Antibody design against ribosome hibernation promoting factor

A tyrosine on one helix of the target meets both chains of the starting antibody, in a largely helical site rich in acidic side chains. The target is ribosome hibernation promoting factor from Oceanospirillales, and the binder is an Fv. All structures here are models, and every verdict on binding is computed from them rather than measured.

Target sequence: MKVSINNRHSKVSPAIQEKIEQWLETSQNKYGEISSAQVIIEQSDRQDEVEATLHIKGKDVFAKATGENLYLAIDALSDKIDRQLAKIKEKLTHKKGAQKPAELIDEKELEAEFA

Starting design: VH: QITLKESGPTLVKPTQTLTLTCTFSGFSLSTIGIYASWIRQPPGKALEWLASIAARYRTENNPSLKSRLTVTKDTSKNQVVLTMTNMDPVDTATYYCARIYYQVGIGNGFDIWGQGTLVTVSS VL: DIQMTQSPSSLSTSVGDRVTITCRASQDINSYLAWYQQKPGKAPKLLIYAASKLQSGVASRFSGSGSGTDFTFTISSLQPEDVATYFCQQDKSDVITFGQGTKLEIK

Folding the sequences together gives this model.
């Protein structure tokens, strides 16, 4: 997994790097291989904001979240992304288990849904 | 079930180098999200953070002490080591190792501490 | 470095009383604040993280509030086992700093 973590205004602390990397490893173990993740942090006077774009199984998954501190913002982000990853896994599992014609729920249709 | 234990000398002479070892039991230091730290407390005074090391060997040292501190880890022994040079009587303190586990959905604080070891610096 | 100043430095009160301890940061730390309990000869115990969130396994009589520079730690009804020193800690900056502590005693 290639991971890029950037902050618009400052360096990314080792603590924040550890939390994001822990989340990505846990998500990869649960939902399948993540080929890349781009995380962008923006901190302001009132809220910390974090967004991520993950590339998994040929698809891009994106979310943005805020929090009173960056640890809380990352928790909220992880919840949003992991819900999307769970939907991708469930749809692919249903397609395999049902042995349906591929044209109804093929990977291209799934990619369009998450694009 | 998860424990941290500090070991090393309890008496050090001025100018000597202190080496302390923290041994982790009940989980692996190679776990991504683990942030291991050394924190000291002079008798009757506030806690002072010294240094930290992350799972991927990223280190941070307190800048007021940076030139004196080295923190390393040996994942095969499940240990974190603090080296502090040029000890002085003002460095007399209880030295703790502690950890944060940066995991989504869990608190971000020092949730597990060693019992601490008193290091006295005197002639 | 971000300085953490606690008030009061010591406090003596009765079982059942409400206890309030404050912590002030020298600059805005949003909600990057934790509260710890330390009994004599023992390592600190984490009580509150993110200014207001209760650590797992900690009694519900402990609470925290605040954001920015001014923070409050509360024991809703003091118990005998709560005799300890309490202190705050910030990690907004890469340099972690602790408050000097508030010694809590029972009359």
């Amino acid at each position: 997994m290639k991971v890029s973590i950037n902050n618009r205004h400052s360096k990314v602390s080792p603590a924040i790097q550890e939390k994001i990397e822990q989340w990505l490893e846990t998500s990869q173990n649960k939902y399948g291989e993540i080929s890349s993740a781009q995380v962008i942090i923006e901190q302001s006077d009132r809220q910390d904001e974090v967004e991520a774009t993950l590339h998994i199984k040929g698809k891009d998954v994106f979310a943005k979240a805020t929090g009173e501190n960056l640890y809380l913002a990352i928790d909220a982000l992880s919840d949003k992304i992991d819900r999307q990853l769970a939907k991708i896994k469930e749809k692919l599992t249903h397609k395999k288990g049902a042995q349906k014609p591929a044209e109804l729920i093929d990977e291209k249709e799934l990619e369009a849904e998450f694009a | 079930q998860i424990t941290l234990k500090e070991s090393g000398p309890t008496l050090v002479k001025p100018t000597q180098t202190l080496t302390l070892t923290c041994t982790f039991s009940g989980f692996s230091l190679s776990t991504i999200g683990i942030y291991a730290s050394w924190i000291r407390q002079p008798p009757g005074k506030a806690l002072e953070w010294l240094a930290s090391i992350a799972a991927r060997y990223r280190t941070e040292n307190n800048p007021s002490l940076k030139s004196r501190l080295t923190v390393t880890k040996d994942t095969s022994k499940n240990q974190v080591v603090l080296t502090m040079t040029n000890m002085d009587p003002v460095d007399t303190a209880t030295y703790y190792c502690a950890r944060i586990y940066y995991q989504v959905g869990i608190g971000n604080g020092f949730d597990i501490w060693g019992q601490g070891t008193l290091v006295t610096v005197s002639s | 470095d971000i300085q953490m100043t606690q008030s009061p430095s010591s406090l003596s009160t009765s079982v059942g009383d409400r206890v309030t301890i404050t912590c002030r940061a020298s600059q805005d730390i949003n909600s990057y604040l934790a509260w710890y309990q330390q009994k004599p000869g023992k390592a600190p115990k984490l009580l509150i993280y993110a200014a207001s969130k209760l650590q797992s396994g900690v009694a519900s009589r402990f609470s925290g509030s605040g954001s920015g520079t001014d923070f409050t730690f509360t024991i809703s009804s003091l118990q005998p086992e709560d005799v300890a020193t309490y202190f705050c800690q910030q990690d907004k900056s890469d340099v972690i700093t602790f408050g000097q502590g508030t010694k809590l005693e029972i009359k």

Numbering runs sequentially along each chain and follows no antibody scheme. Binder residues are marked heavy or light. Each round alters the parent sequence, meaning the best design so far.

Round 1. The change is heavy p.Tyr102Asp, in CDR-H3, where the tyrosine lies against target Ala15, Glu18, Lys19 and Tyr71. Predicted binding is sharply reduced, and the parent sequence stays. The variant cannot be placed on the target with confidence. Aspartate probably fails by removing a broad packing surface and bringing negative charge close to target Glu18.

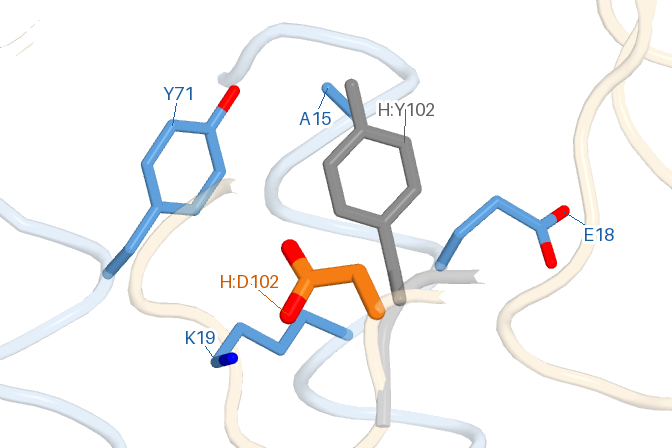
Heavy p.Tyr102Asp overlaid on the parent pose, with the old side chain gray, the new one orange, and target Ala15, Glu18, Lys19 and Tyr71 blue. Only one of the repeated predictions is pictured each time, with dashes for its possible hydrogen bonds; only those that persist from model to model count as bonds in the text.

Round 2. Heavy p.Gly105His gives a side chain to a CDR-H3 residue whose backbone hydrogen bonds to target Asp75. The variant is expected to be a stronger binder and becomes the parent sequence. Histidine keeps that bond, rests against target Asp75 and hydrogen bonds to target Asp79. Reaching this acidic patch seems to outweigh the loss of a backbone hydrogen bond from heavy Val104 to target Gln22.

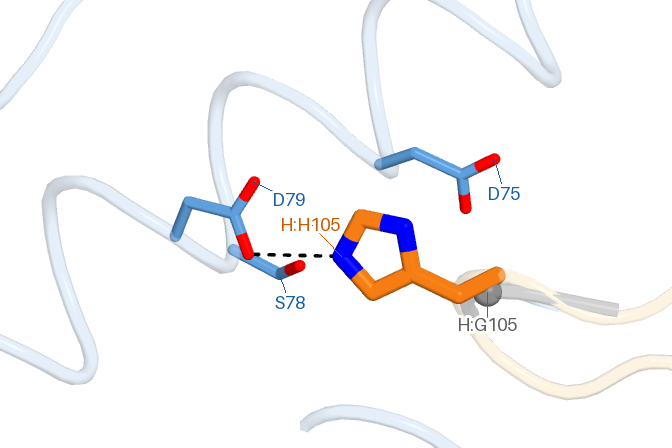
Heavy p.Gly105His beside target Asp75, Ser78 and Asp79.

Round 3. Light p.Lys92Ala shortens a CDR-L3 lysine that only grazes target Gln43. The result is far inferior by the score and is dropped. Alanine makes no lasting contact, and packing is lost between light Ser31 and target Glu68 and between light Ala50 and target Leu72, although heavy Val104 regains its bond to target Gln22. The lysine's own contact does not explain so large an effect, but its charge may suit the acidic surface.

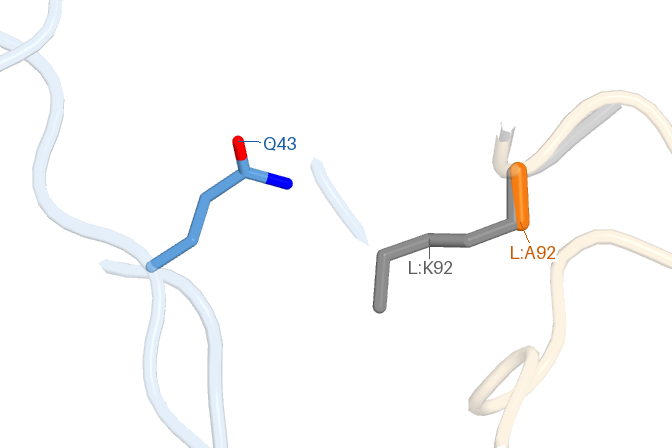
Light p.Lys92Ala with target Gln43.

Round 4. Heavy p.Ala54Thr enlarges a CDR-H2 residue that sits against target Glu18. This is predicted to diminish binding greatly and is not kept. No reliable pose emerges. There may be too little room for a branched side chain beside a glutamate that several heavy-chain residues surround.

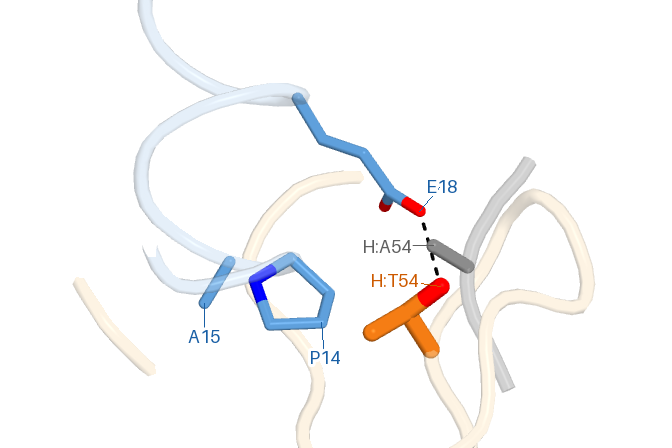
Heavy p.Ala54Thr near target Pro14, Ala15 and Glu18.

Round 5. Heavy p.Gln103Met and heavy p.Val104Gly come together in CDR-H3. The glutamine touches target Gln22 and bonds through its backbone to target Lys19, while the valine rests on target Trp23 and Ser78. The pair is expected to hurt badly, and neither change is retained. The model gives no dependable complex. Lost nonpolar packing and a looser loop are plausible causes, though this round cannot separate the changes.

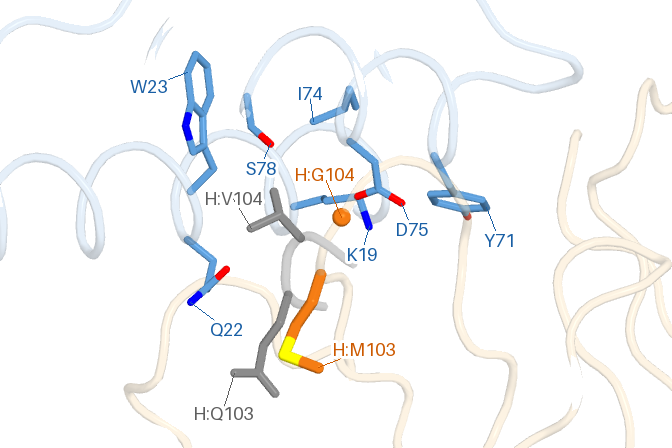
Heavy p.Gln103Met and p.Val104Gly overlaid on the parent pose, near target Lys19, Gln22, Trp23 and Ser78.

Round 6. Heavy p.Val104Gly alone removes the side chain that meets target Trp23 and Ser78. The variant is expected to be a much weaker binder, so valine stays. The glycine backbone hydrogen bonds to target Lys19 and Gln22, but heavy Gln103 and His105 lose their backbone bonds to target Lys19 and Asp75, respectively. Valine probably both covers the tryptophan and holds the loop in register.

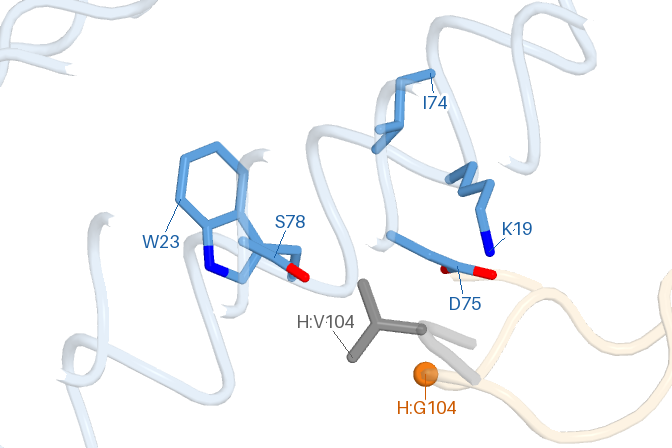
Heavy p.Val104Gly with target Lys19, Trp23, Asp75 and Ser78.

Round 7. Heavy p.Tyr35Val replaces a CDR-H1 ring touching target Pro14, and heavy p.Tyr102Leu replaces the ring against target Ala15, Glu18, Lys19 and Tyr71. Predicted binding is essentially unchanged, and the parent sequence stands. Leucine keeps those partners except target Glu18, which the new valine now touches. Heavy Asn108 loses its hydrogen bond to target Lys19, while light Asn30 gains one to the backbone of target Ser44. At least in this pairing, nonpolar bulk seems able to stand in for a ring at heavy position 102.

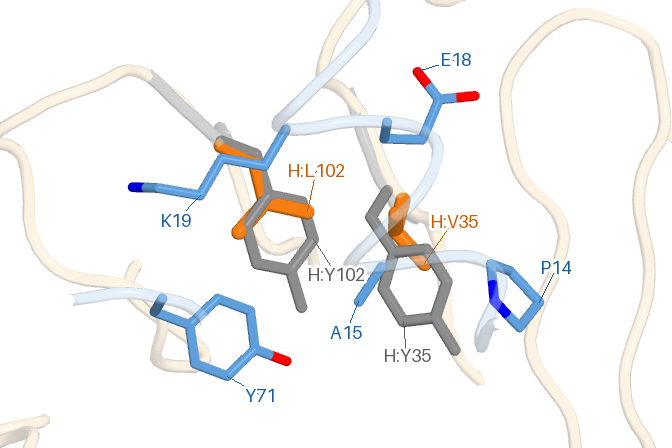
Heavy p.Tyr35Val and p.Tyr102Leu with target Pro14, Ala15, Glu18, Lys19 and Tyr71.

Round 8. Heavy p.Arg58Tyr is combined with heavy p.Tyr102Asp. The CDR-H2 arginine touches target Gln17 and forms salt bridges with target Glu18 and Glu21, and the tyrosine spans target Ala15, Glu18, Lys19 and Tyr71. The combination is far inferior by the score and is set aside. Its pose is uncertain. Both changes make the binder more negative opposite the glutamates, a likely mismatch, and the aspartate is already costly alone.

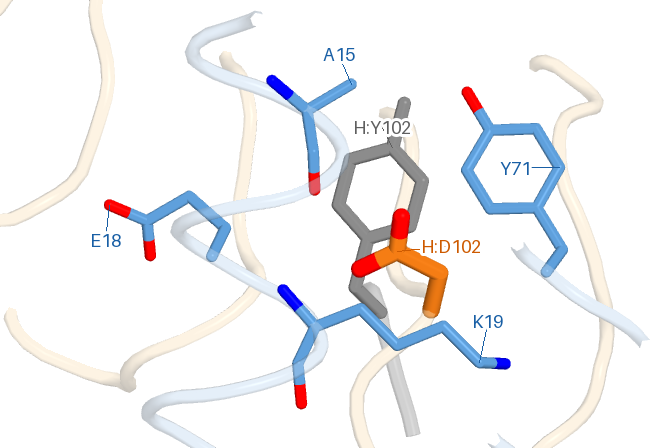
Heavy p.Tyr102Asp from the paired variant, overlaid on the parent pose with target Ala15, Glu18, Lys19 and Tyr71.

Round 9. Heavy p.His105Lys accompanies heavy p.Asn108Val in CDR-H3. The histidine engages target Asp75 and Asp79, while the asparagine hydrogen bonds to target Lys19 and touches target Tyr71. Predicted binding is reduced, and both changes are dropped. The new lysine keeps the backbone bond to target Asp75 and forms a salt bridge with target Asp79, but lacks the histidine's packing. Valine still touches target Tyr71 but cannot bond to target Lys19. Either loss could outweigh the new salt bridge.

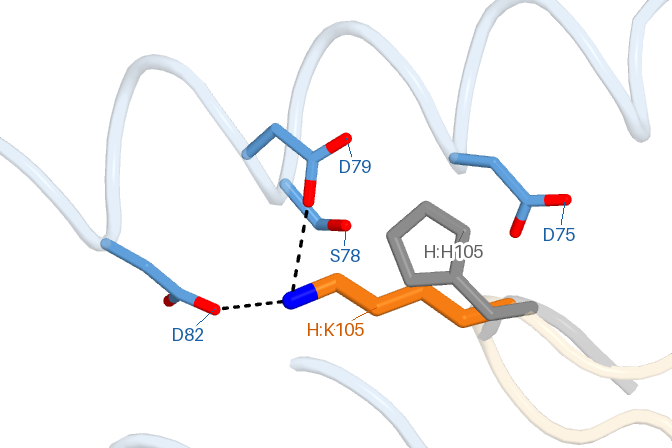
Heavy p.His105Lys with target Asp75, Ser78, Asp79 and Asp82.

Round 10. Heavy p.Ile34Leu alters a CDR-H1 residue that brushes target Glu18, and heavy p.His105Leu replaces the histidine on target Asp75 and Asp79. Together they are predicted to diminish binding greatly and are not adopted. Heavy Leu34 remains marginal to the interface. Heavy Leu105 keeps the contacts with target Asp75 but offers no hydrogen bond to target Asp79. A nonpolar group probably suits these carboxylates poorly, though a disturbance of CDR-H1 may also contribute.

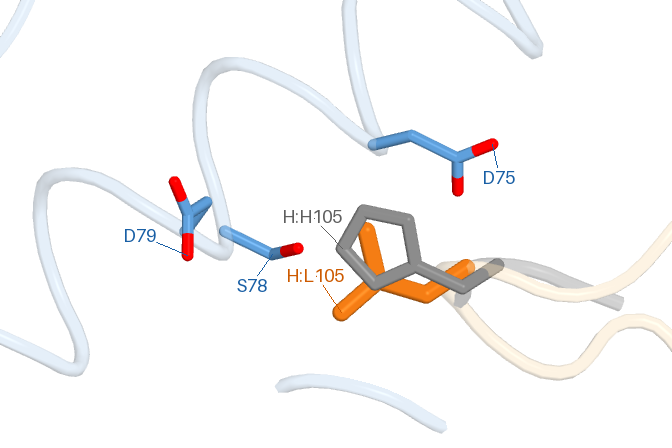
Heavy p.His105Leu beside target Asp75, Ser78 and Asp79.

Round 11. Heavy p.Ile32Leu moves the branch point of a CDR-H1 side chain lying along target Glu21, Gln22 and Glu25. The change is expected to hurt, so isoleucine remains. Leucine reaches target Gln22 and Glu25 but no longer Glu21, suggesting that shape matters on this helix even when size and polarity are conserved.

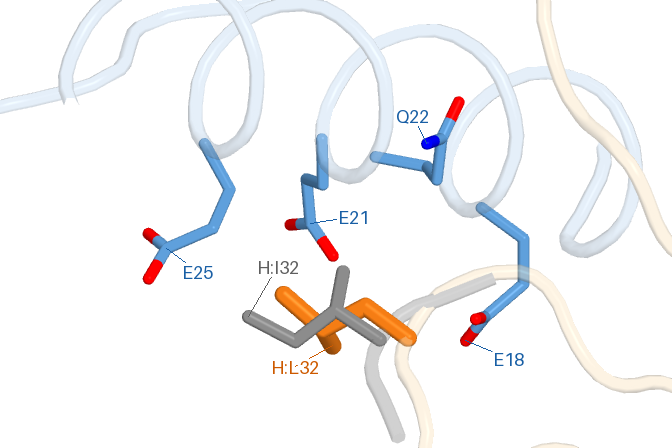
Heavy p.Ile32Leu with target Glu18, Glu21, Gln22 and Glu25.

Round 12. Light p.Asp91Met replaces a CDR-L3 aspartate that both touches and hydrogen bonds to target Tyr71. The variant is expected to be a weaker binder and is not carried forward. Methionine preserves the packing but loses the hydrogen bond. The tyrosine's hydroxyl likely favors a polar acceptor here.

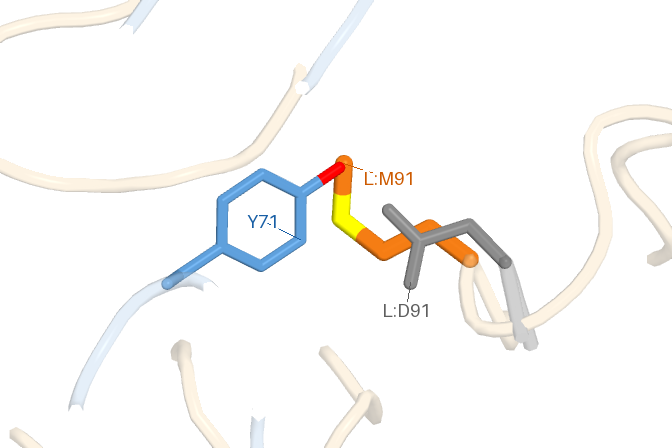
Light p.Asp91Met next to target Tyr71.

Round 13. Heavy p.Val104Lys is paired with light p.Ser31Lys. The valine meets target Trp23 and Ser78, and the CDR-L1 serine touches target Glu68 and bonds through its backbone to target Asn69. Predicted binding is greatly reduced, leaving the parent sequence in place. No trustworthy pose is found. Although acidic residues lie nearby, long charged chains may fit poorly where compact ones sit, and either change could be responsible.

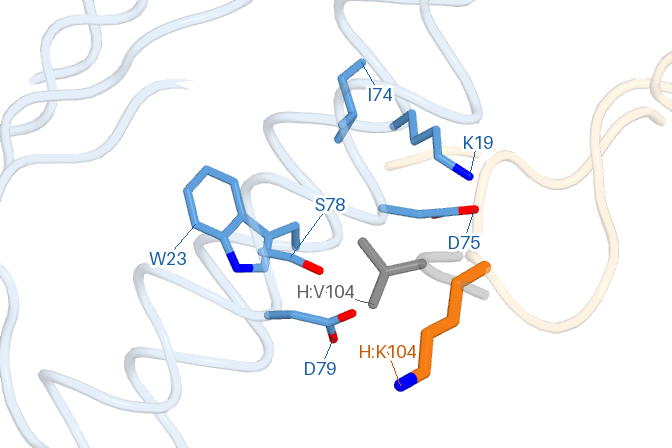
Heavy p.Val104Lys overlaid on the parent pose, near target Trp23, Asp75, Ser78 and Asp79.

Round 14. Heavy p.Ala54Leu and heavy p.Arg56Lys both fall in CDR-H2, where the alanine contacts target Glu18 and the arginine forms a salt bridge with target Glu21. The variant is far inferior by the score and is discarded. Its placement is unresolved. Because lysine keeps the charge and threonine also fares badly at heavy position 54, crowding by leucine is a reasonable but unproven explanation.

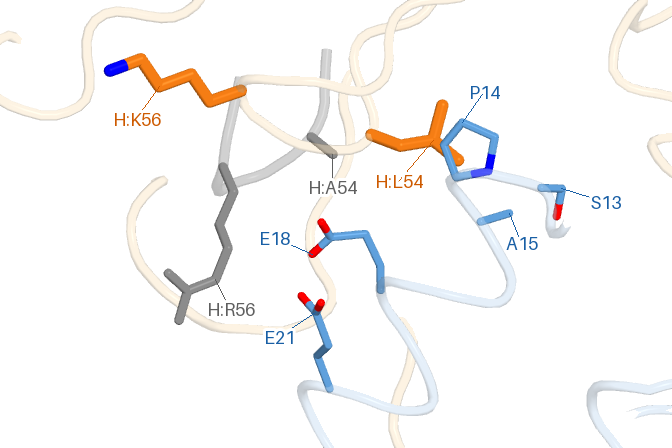
Heavy p.Ala54Leu and p.Arg56Lys overlaid on the parent pose, with target Pro14, Ala15, Glu18 and Glu21.

Round 15. Heavy p.Arg58Tyr is tried alone, replacing the arginine that lies against target Gln17 and pairs with target Glu18 and Glu21. It is expected to hurt severely, and arginine is retained. The model settles on no convincing arrangement. A neutral ring cannot reproduce the salt bridges, which probably anchor CDR-H2 to this helix.

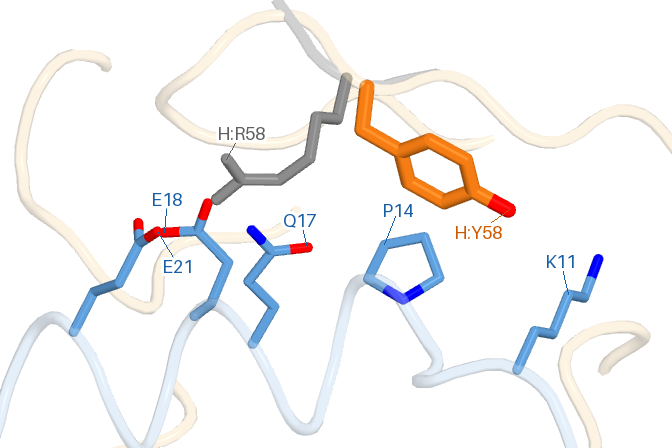
Heavy p.Arg58Tyr overlaid on the parent pose, with target Pro14, Gln17, Glu18 and Glu21.

Round 16. Heavy p.Tyr102Phe removes the hydroxyl from the ring on target Ala15, Glu18, Lys19 and Tyr71, while heavy p.Asn108Asp charges the residue that hydrogen bonds to target Lys19 and touches target Tyr71. The pair is predicted to boost binding and enters the parent sequence. Phenylalanine keeps the ring's partners, and aspartate forms a salt bridge with target Lys19 while staying against target Tyr71. Heavy His105 gains packing on target Asp79 and light Ser31 a backbone bond with target Glu68, though heavy Gln103 loses its bond to target Lys19. The salt bridge may outweigh repulsion from nearby target Asp75, but neither change is tested alone.

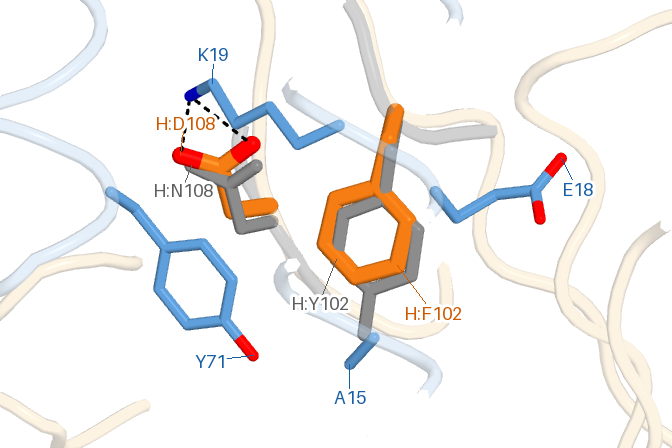
Heavy p.Tyr102Phe and p.Asn108Asp with target Ala15, Glu18, Lys19 and Tyr71.

Round 17. Heavy p.Tyr35Trp enlarges the ring on target Pro14 and Ala15, and heavy p.Val104Asp replaces the valine on target Trp23 and Ser78. The variant is expected to be a much weaker binder and is not kept. The new tryptophan retains the tyrosine's contacts. Aspartate hydrogen bonds to target Ser78 but gives up target Trp23 and sits close to target Asp75, Asp79 and Asp82. Repulsion and lost packing are the likely costs, although the larger ring may contribute, and heavy Ala55 also loses a backbone bond to target Glu18.

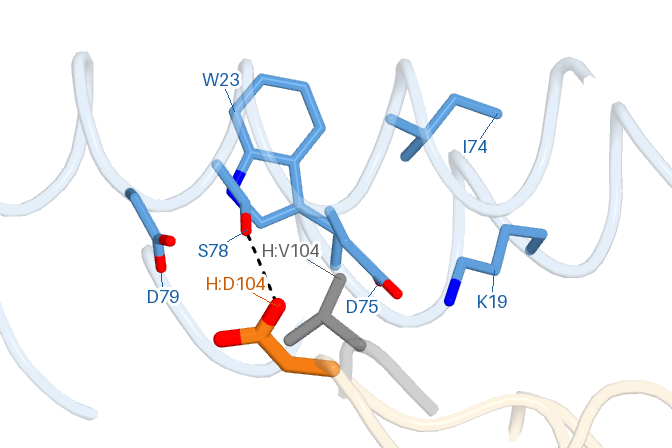
Heavy p.Val104Asp with target Trp23, Asp75, Ser78 and Asp79.

The best design comes from round 16 and carries heavy p.Tyr102Phe, p.Gly105His and p.Asn108Asp, with the light chain unaltered. It is far superior to the start by the score, and its interface is modelled with confidence.

Final design: VH: QITLKESGPTLVKPTQTLTLTCTFSGFSLSTIGIYASWIRQPPGKALEWLASIAARYRTENNPSLKSRLTVTKDTSKNQVVLTMTNMDPVDTATYYCARIYFQVHIGDGFDIWGQGTLVTVSS VL: DIQMTQSPSSLSTSVGDRVTITCRASQDINSYLAWYQQKPGKAPKLLIYAASKLQSGVASRFSGSGSGTDFTFTISSLQPEDVATYFCQQDKSDVITFGQGTKLEIK

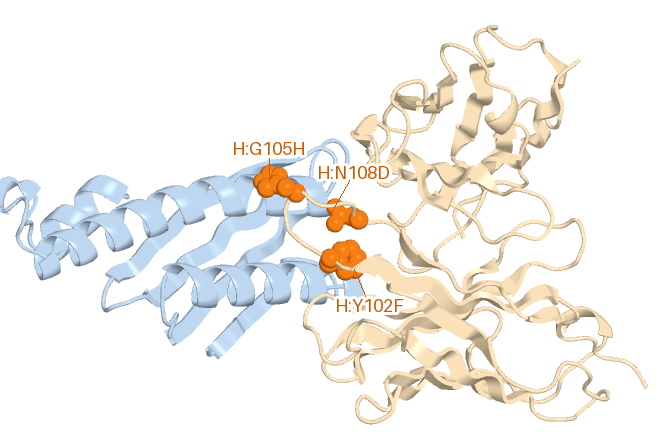
The final complex, with the target pale blue, the binder pale orange and side chains that differ from the start as orange spheres.

The predictions favor a binder that combines nonpolar packing from CDR-H3 with precisely placed polar groups. In that loop they favor a bulky, uncharged residue at heavy position 102, valine at heavy 104 against target Trp23, and histidine at heavy 105 to pack and hydrogen bond along target Asp75 and Asp79. Aspartate at heavy 108, facing target Lys19, is favored in company with heavy Phe102. Around this core, they favor heavy Arg58 for target Glu18 and Glu21, a small alanine at heavy 54 and the shape of heavy Ile32. On the light chain they favor Asp91 as a partner for target Tyr71 and, for less clear reasons, Lys92. Light Tyr32 is also extensively engaged in the model, though never varied. They argue against aspartate at heavy 102, glycine at heavy 104 and added bulk at heavy 54 and, from paired changes only, against either charge at heavy 104 and leucine or lysine at heavy 105.